# Mutating a minibinder against an Hpt domain

The target is an Hpt domain-containing protein from Lachnospiraceae.

Target sequence: MTLQELYEKLGGNYEGILERFGKEERIQRFVLLFLKDDSYDLFLGEFEKQNISEAFRAIHTLKGVCMNLGFEALFAPVNEITEALRREDLQKGEEWKESLVSEYKRHIELIRKYERECHGC

Starting binder: GSNSVSSAEAVEKVVDYFKKNPGAPVSGLDVDEGAIDEESAKTLIEALKNRISYIILTMVLILLSDLSDDDVEKLVEKRAQ

The two are predicted to dock like this:
């Protein structure tokens, strides 16, 4: 699987991210680093405890990562939860949680498949 | 123009940018490519490592420092853990 094919499957903006960073090697580096990002797990843990402030910090971090990587499909539920928690609206955040979990799992599975097929990763 | 501002001024601009919005896109930074030398990169990492993600910090330094991409990654890994 190529990096462009990965982005197509993710529903991401490959052309925009390539223009931003100039080299496919840079994008590959950043996409693989996403597998090590802690913000999703931190969000889920803090959200389950109803720690709004910590959950907001974590989801807001994940929003920034999605925006800068061009992960538009994952950005959507992340942004909805970010805005819900900015208002301290736990119920609205809960309504978007299933979409976040589904999209995050899909992104991780596809990126891990890309990593297994990538020589020199 | 990579020399229009000092490396310390470039760091201050980046730090102020992310203090206003930790989730802001790196494309919004008004700092020239290569403006940040290695010592200023260390200062930037210390200022932002607990404010923005490790990925974003790496992106910023790859775009704005005078270090190679590999050297940036090593530096961020060493200092941001």
């Amino acid at each position: 699987m190529t990096l462009q094919e990965l982005y197509e499957k993710l529903g991401g903006n490959y052309e925009g991210i390539l223009e931003r960073f100039g080299k496919e090697e840079r994008i590959q580096r950043f996409v693989l680093l996403f597998l090590k990002d802690d913000s999703y797990d931190l969000f889920l843990g803090e959200f389950e405890k109803q720690n709004i402030s910590e959950a907001f910090r974590a989801i807001h971090t994940l929003k920034g990562v999605c925006m800068n990587l061009g992960f538009e499909a994952l950005f959507a539920p992340v942004n909805e939860i970010t805005e819900a928690l900015r208002r301290e609206d736990l119920q609205k955040g809960e309504e978007w949680k299933e979409s976040l979990v589904s999209e995050y799992k899909r992104h991780i599975e596809l990126i891990r498949k890309y990593e297994r097929e990538c020589h020199g990763c | 123009g990579s020399n229009s501002v000092s490396s310390a001024e470039a760091v201050e601009k980046v730090v102020d940018y992310f203090k206003k919005n930790p989730g802001a896109p790196v494309s919004g930074l008004d700092v020239d490519e290569g403006a940040i030398d290695e010592e200023s990169a260390k200062t930037l990492i210390e200022a932002l490592k607990n404010r923005i993600s490790y990925i974003i910090l790496t992106m910023v330094l790859i775009l704005l420092s005078d270090l190679s991409d590999d050297d940036v990654e090593k530096l961020v890994e060493k200092r941001a853990q």

All complexes here are modelled, and their binding outcomes are predicted rather than measured.

## I62V, L63M and D69A

Binder I62 rests against target R26 and F30, L63 against target F21, and D69 forms a salt bridge with target R26. What happens when all three change?

Predicted binding holds steady, so the starting binder remains the template. V62 keeps F30 and M63 keeps F21. A69 loses the salt bridge, but binder E33 now pairs with R26, perhaps compensating.

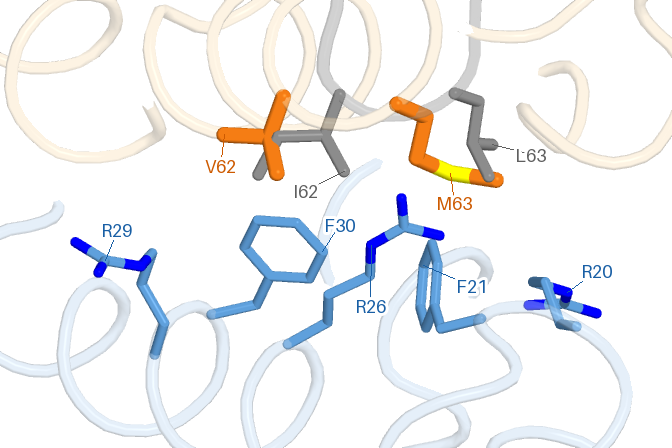
I62V and L63M near target F21, R26 and F30, with old side chains gray, new ones orange and target residues blue. Dashes in these pictures mark polar contacts in a single prediction; only those that persist from model to model count as bonds in the text.

## S27E and E73R

Binder S27 grazes target R20, while E73 pairs with target R29. How does the binder take a new negative charge and a charge reversal?

The mutant is predicted to diminish binding. E27 pairs with R20, but R73 and binder D70 both lose their salt bridges to R29. Placing one arginine near another probably costs more than E27 gains.

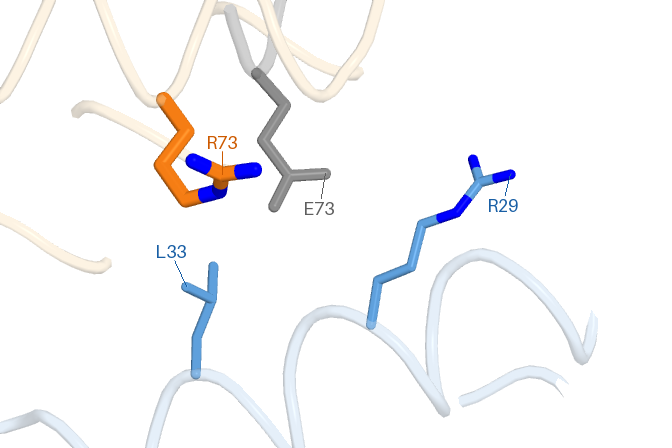
E73R beside target R29 and L33.

## L63F and D70Q

Binder L63 touches target F21, and D70 pairs with target R29. What comes of an aromatic ring and a neutral amide here?

Predicted binding falls sharply. F63 keeps F21 and reaches target R20, but Q70 has no lasting contact. The lost salt bridge is a likely cause, though the ring may contribute.

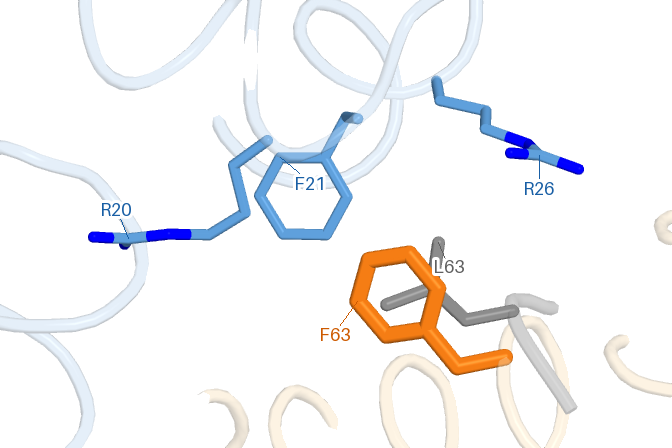
L63F beside target R20, F21 and R26.

## T58V and L64F

Binder T58, in helix 3, brushes target F30 and L33, while L64 has no stable target contact. Do valine and phenylalanine make a difference?

Together they are predicted to boost binding, and this mutant becomes the template. V58 settles against L33, where a methyl plausibly suits the nonpolar surface better than threonine's hydroxyl. F64 still makes no steady contact, but an indirect contribution cannot be excluded.

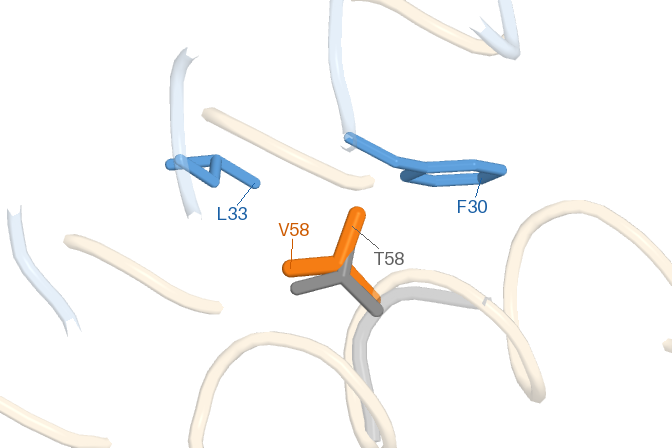
T58V beside target F30 and L33.

## A24L, M59S and I62L

Binder A24 skims target N68, M59 nestles among target F21, F30, N68 and L69, and I62 meets target R26 and F30. How do two leucines and a serine fare?

They are predicted to diminish binding greatly. L24 only grazes target H60, and L62 keeps isoleucine's partners. S59 hydrogen-bonds to N68 but loses F30 and L69, suggesting that serine is too short for this largely hydrophobic patch.

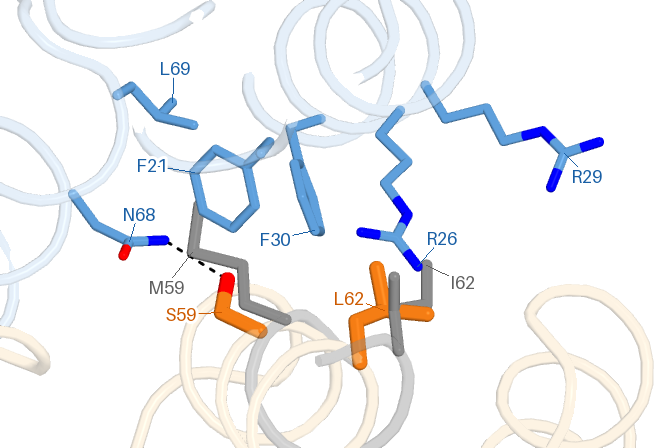
M59S and I62L near target F21, R26, F30, N68 and L69.

## Y54E, V58G and D70Y

Binder Y54 and V58 lie against target L33, and D70 pairs with target R29. What follows from replacing them?

A steep drop in binding is predicted. E54 and Y70 have no steady partners, and G58 merely brushes target F30. Lost packing, the missing salt bridge and glycine's tendency to loosen helices could all contribute.

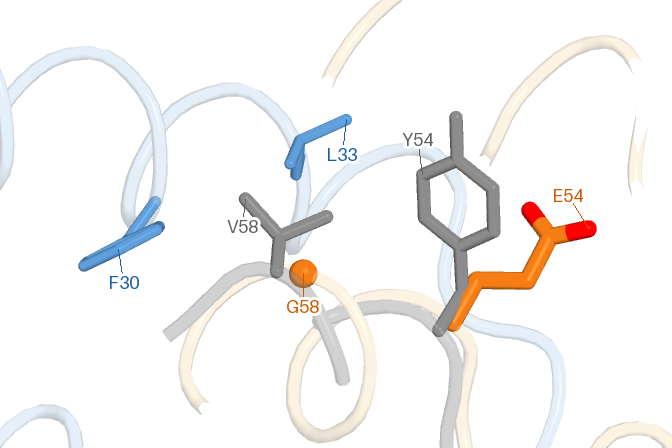
V58G and Y54E near target F30 and L33.

## G23D, I56T and I62M

Binder G23 lies lightly against target H60 and G64, I56 contacts target V65 and N68, and I62 contacts target R26 and F30. Does this trio shift the balance?

Predicted binding is essentially unchanged, and the template stays. D23 hydrogen-bonds to H60 and pairs with target K63, M62 keeps isoleucine's partners, and T56 only skims N68. Gains and losses may cancel.

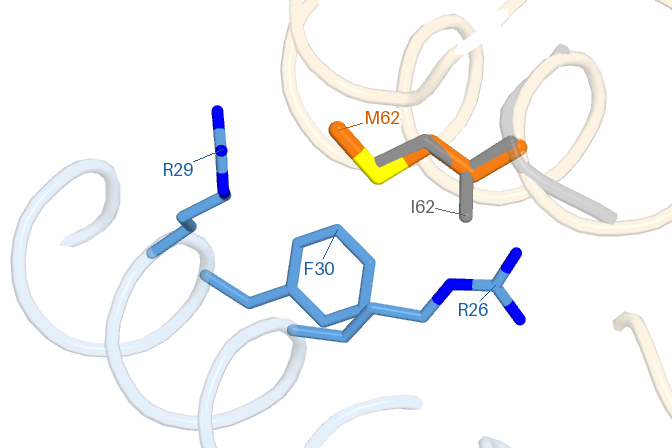
I62M beside target R26, R29 and F30.

## L63I, D70T and E73A

Binder L63 meets target F21, while D70 and E73 both pair with target R29. What does this combination do?

It is predicted to diminish binding severely. I63 adds contacts with target R26 and F30, but neither T70 nor A73 can pair with R29. Leaving that arginine without its acidic partners is the likeliest explanation.

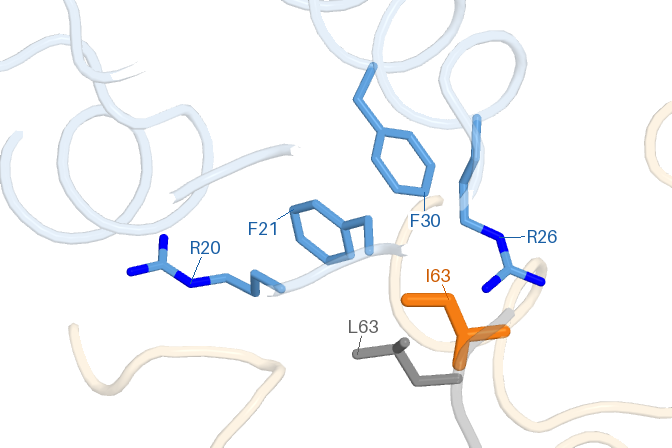
L63I near target R20, F21, R26 and F30.

## S27F, Y54F and M59Q

Binder S27 grazes target R20, Y54 touches target L33, and M59 sits among target F21, F30, N68 and L69. How do two phenylalanines and a glutamine compare?

They leave predicted binding about level and are not kept. F27 spreads across R20, F21 and N68, while F54 retains L33. Unlike serine, Q59 still reaches F30 while hydrogen-bonding to N68. Length may matter here, although F27 could mask a cost.

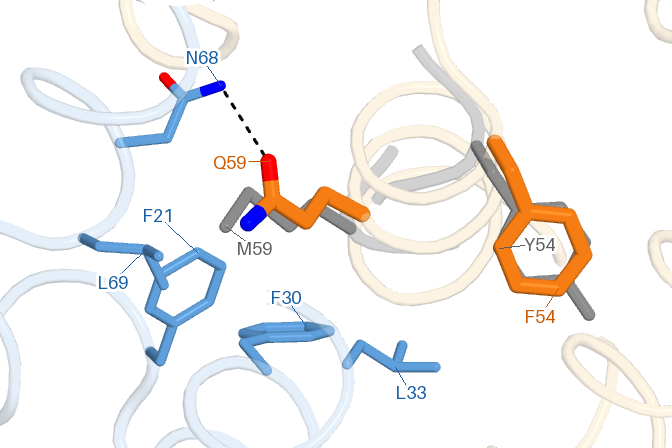
M59Q and Y54F near target F21, F30, L33, N68 and L69.

## V26Y, I55R and M59N

Binder V26 touches target F21 and N68, I55 touches target L33, F34 and D37, and M59 occupies the patch around target F30. What happens with more polar residues at all three?

Predicted binding plummets. The model cannot place the binder reliably, so no new contacts can be read. Disrupting several hydrophobic contacts at once may be responsible, but no mutation can be singled out.

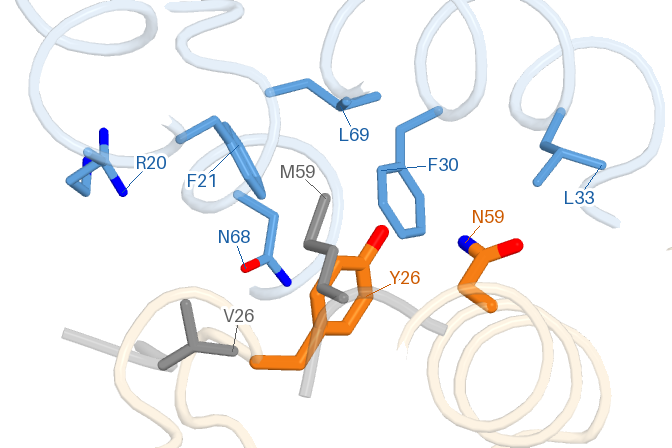
V26Y and M59N near target F21, F30, N68 and L69.

## N50E and I56V

Binder N50 has no regular target partner, and I56 leans on target V65 and N68. Do an added charge and a trimmed side chain matter?

Little changes in predicted binding, so the template stands. E50 just reaches target R57, and V56 only brushes isoleucine's partners. Close packing at position 56 seems dispensable.

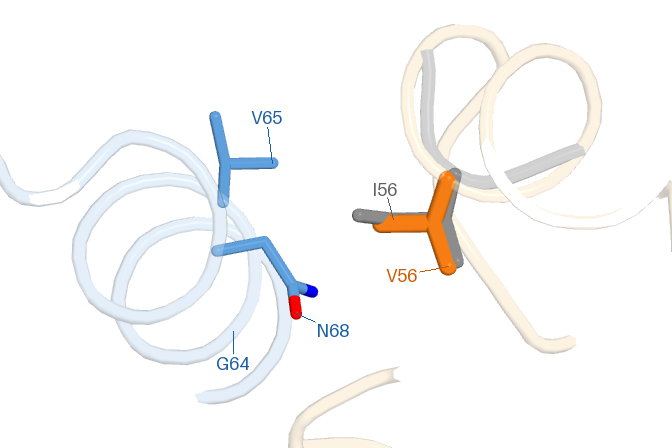
I56V beside target G64, V65 and N68.

## A24S and E73Q

Binder A24 skims target N68, and E73 pairs with target R29. What is the effect of neutral polar replacements?

Predicted binding stays much the same, and neither mutation is carried forward. S24 still skims N68. Q73 hydrogen-bonds to R29 and touches target L33, so an amide apparently suffices here while binder D70 remains.

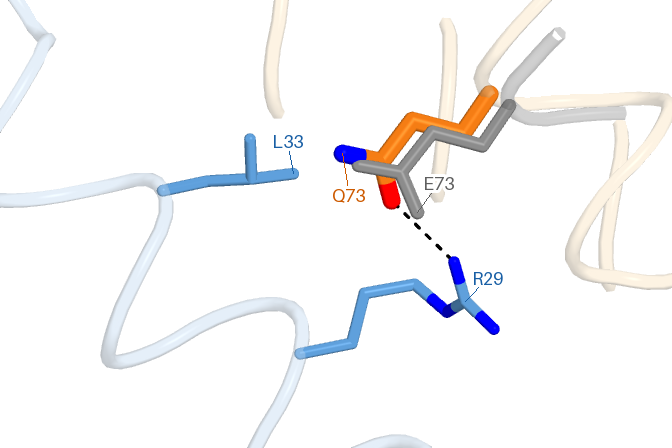
E73Q beside target R29 and L33.

## P25E, V26L and L63W

Binder P25 rests on target M67, while V26 and L63 both contact target F21. How does the interface respond to larger residues?

The prediction is diminished binding. E25 keeps M67, and L26 keeps a backbone hydrogen bond to target N68. However, L26 loses F21 and W63 shifts to target R20, so poorer packing around F21 probably hurts.

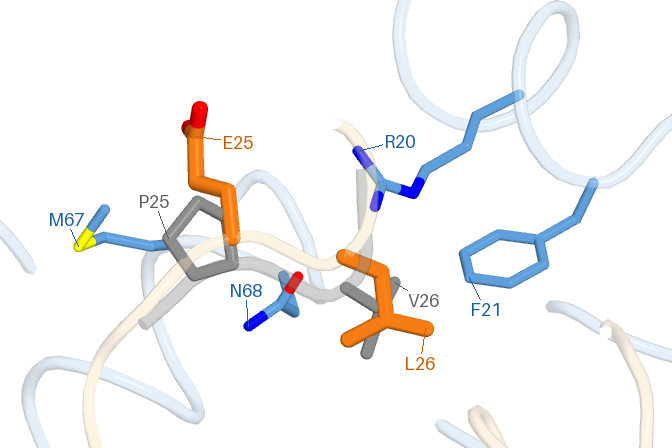
V26L and P25E near target R20, F21, M67 and N68.

## L63D and D70W

Binder L63 touches target F21, and D70 pairs with target R29. What if the acidic and hydrophobic positions trade roles?

This is predicted to diminish binding markedly. D63 pairs with target R20 but leaves F21, and W70 finds no steady partner. The new salt bridge apparently cannot cover those losses.

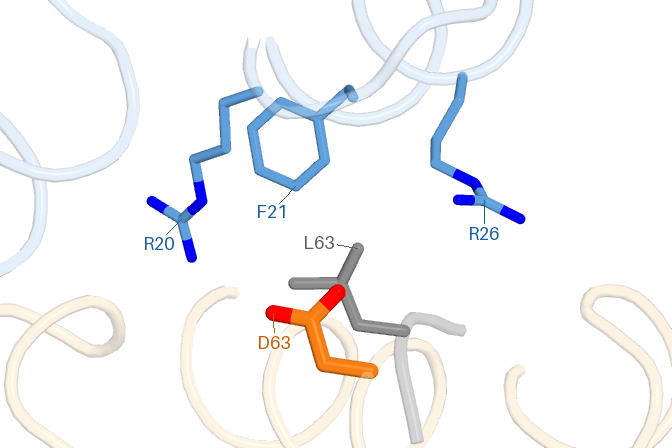
L63D beside target R20, F21 and R26.

## P25S, I56V and I62T

Binder P25 contacts target M67, I56 target V65 and N68, and I62 target R26 and F30. What do smaller side chains bring?

A boost in binding is predicted, making this the new template. S25 and V56 touch the target only lightly, and T62 keeps isoleucine's partners. The binder's loop gains hydrogen bonds from the A24 backbone to N68 and from S27 to target R20. Removing proline may let the loop settle, though no mutant isolates that change.

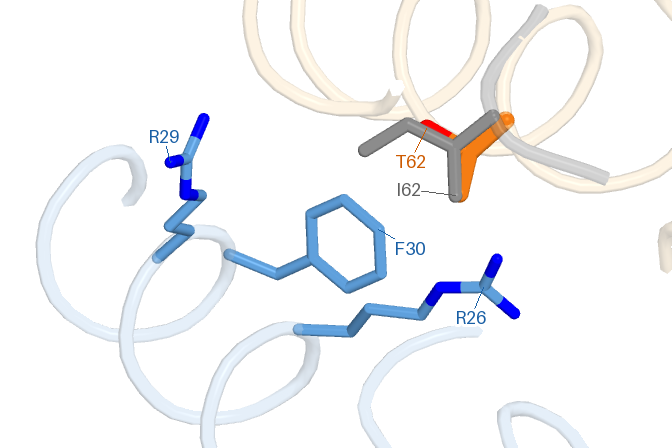
I62T beside target R26, R29 and F30.

## A24V, V26F and R51L

Binder A24 hydrogen-bonds through its backbone to target N68, V26 lies against target R20 and F21, and R51 grazes target T61. How do these hydrophobic replacements fare?

They are predicted to diminish binding. F26 keeps valine's partners, but V24 loses its hydrogen bond and L51 makes no steady contact. Binder S27, N50 and S53 also lose hydrogen bonds while others form, suggesting that the loops shift unfavorably.

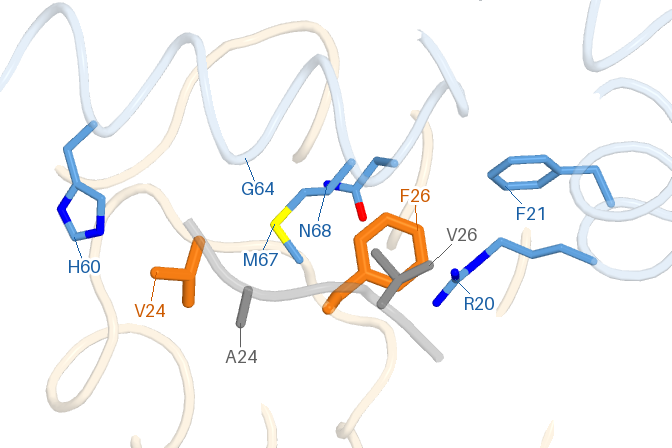
V26F and A24V near target R20, F21, H60 and N68.

## What this target wants

The best design carries P25S, I56V, T58V, I62T and L64F. Its modelled interface is confident, and it is predicted to bind far better than the starting binder.

Final binder: GSNSVSSAEAVEKVVDYFKKNPGASVSGLDVDEGAIDEESAKTLIEALKNRISYIVLVMVLTLFSDLSDDDVEKLVEKRAQ

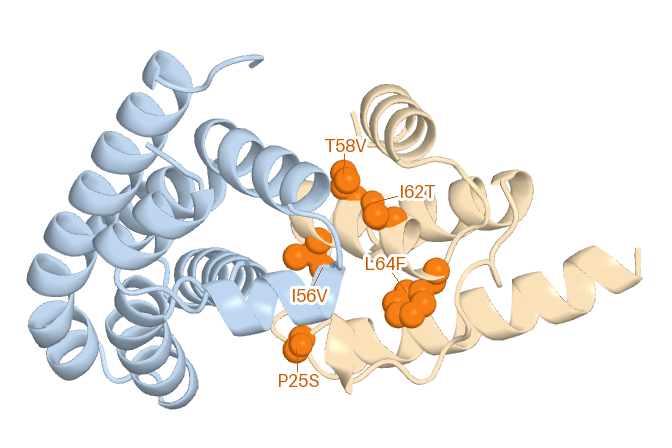
The final complex, with the target pale blue, the binder pale orange and mutated side chains as orange spheres.

The predictions favor a largely nonpolar face on binder helix 3: an aromatic residue at 54, isoleucine at 55 and valine at 58 against target F30, L33 and F34. Position 59 suits a long side chain, methionine or perhaps glutamine, and 63 suits leucine or methionine against target F21. Positions 56 and 62 are more forgiving.

On binder helix 4, they favor D70 facing target R29, supported by glutamate or glutamine at 73, while D69 appears replaceable. Every mutant lacking D70 fares much worse in the predictions, although each carries other changes too. In the binder's loop, they favor valine at 26 and small neighbors that allow hydrogen bonds to target R20 and N68.

The changes to avoid, by these predictions, are positive charge near target R29, short polar residues at binder position 59, and extra bulk at 26 or 63.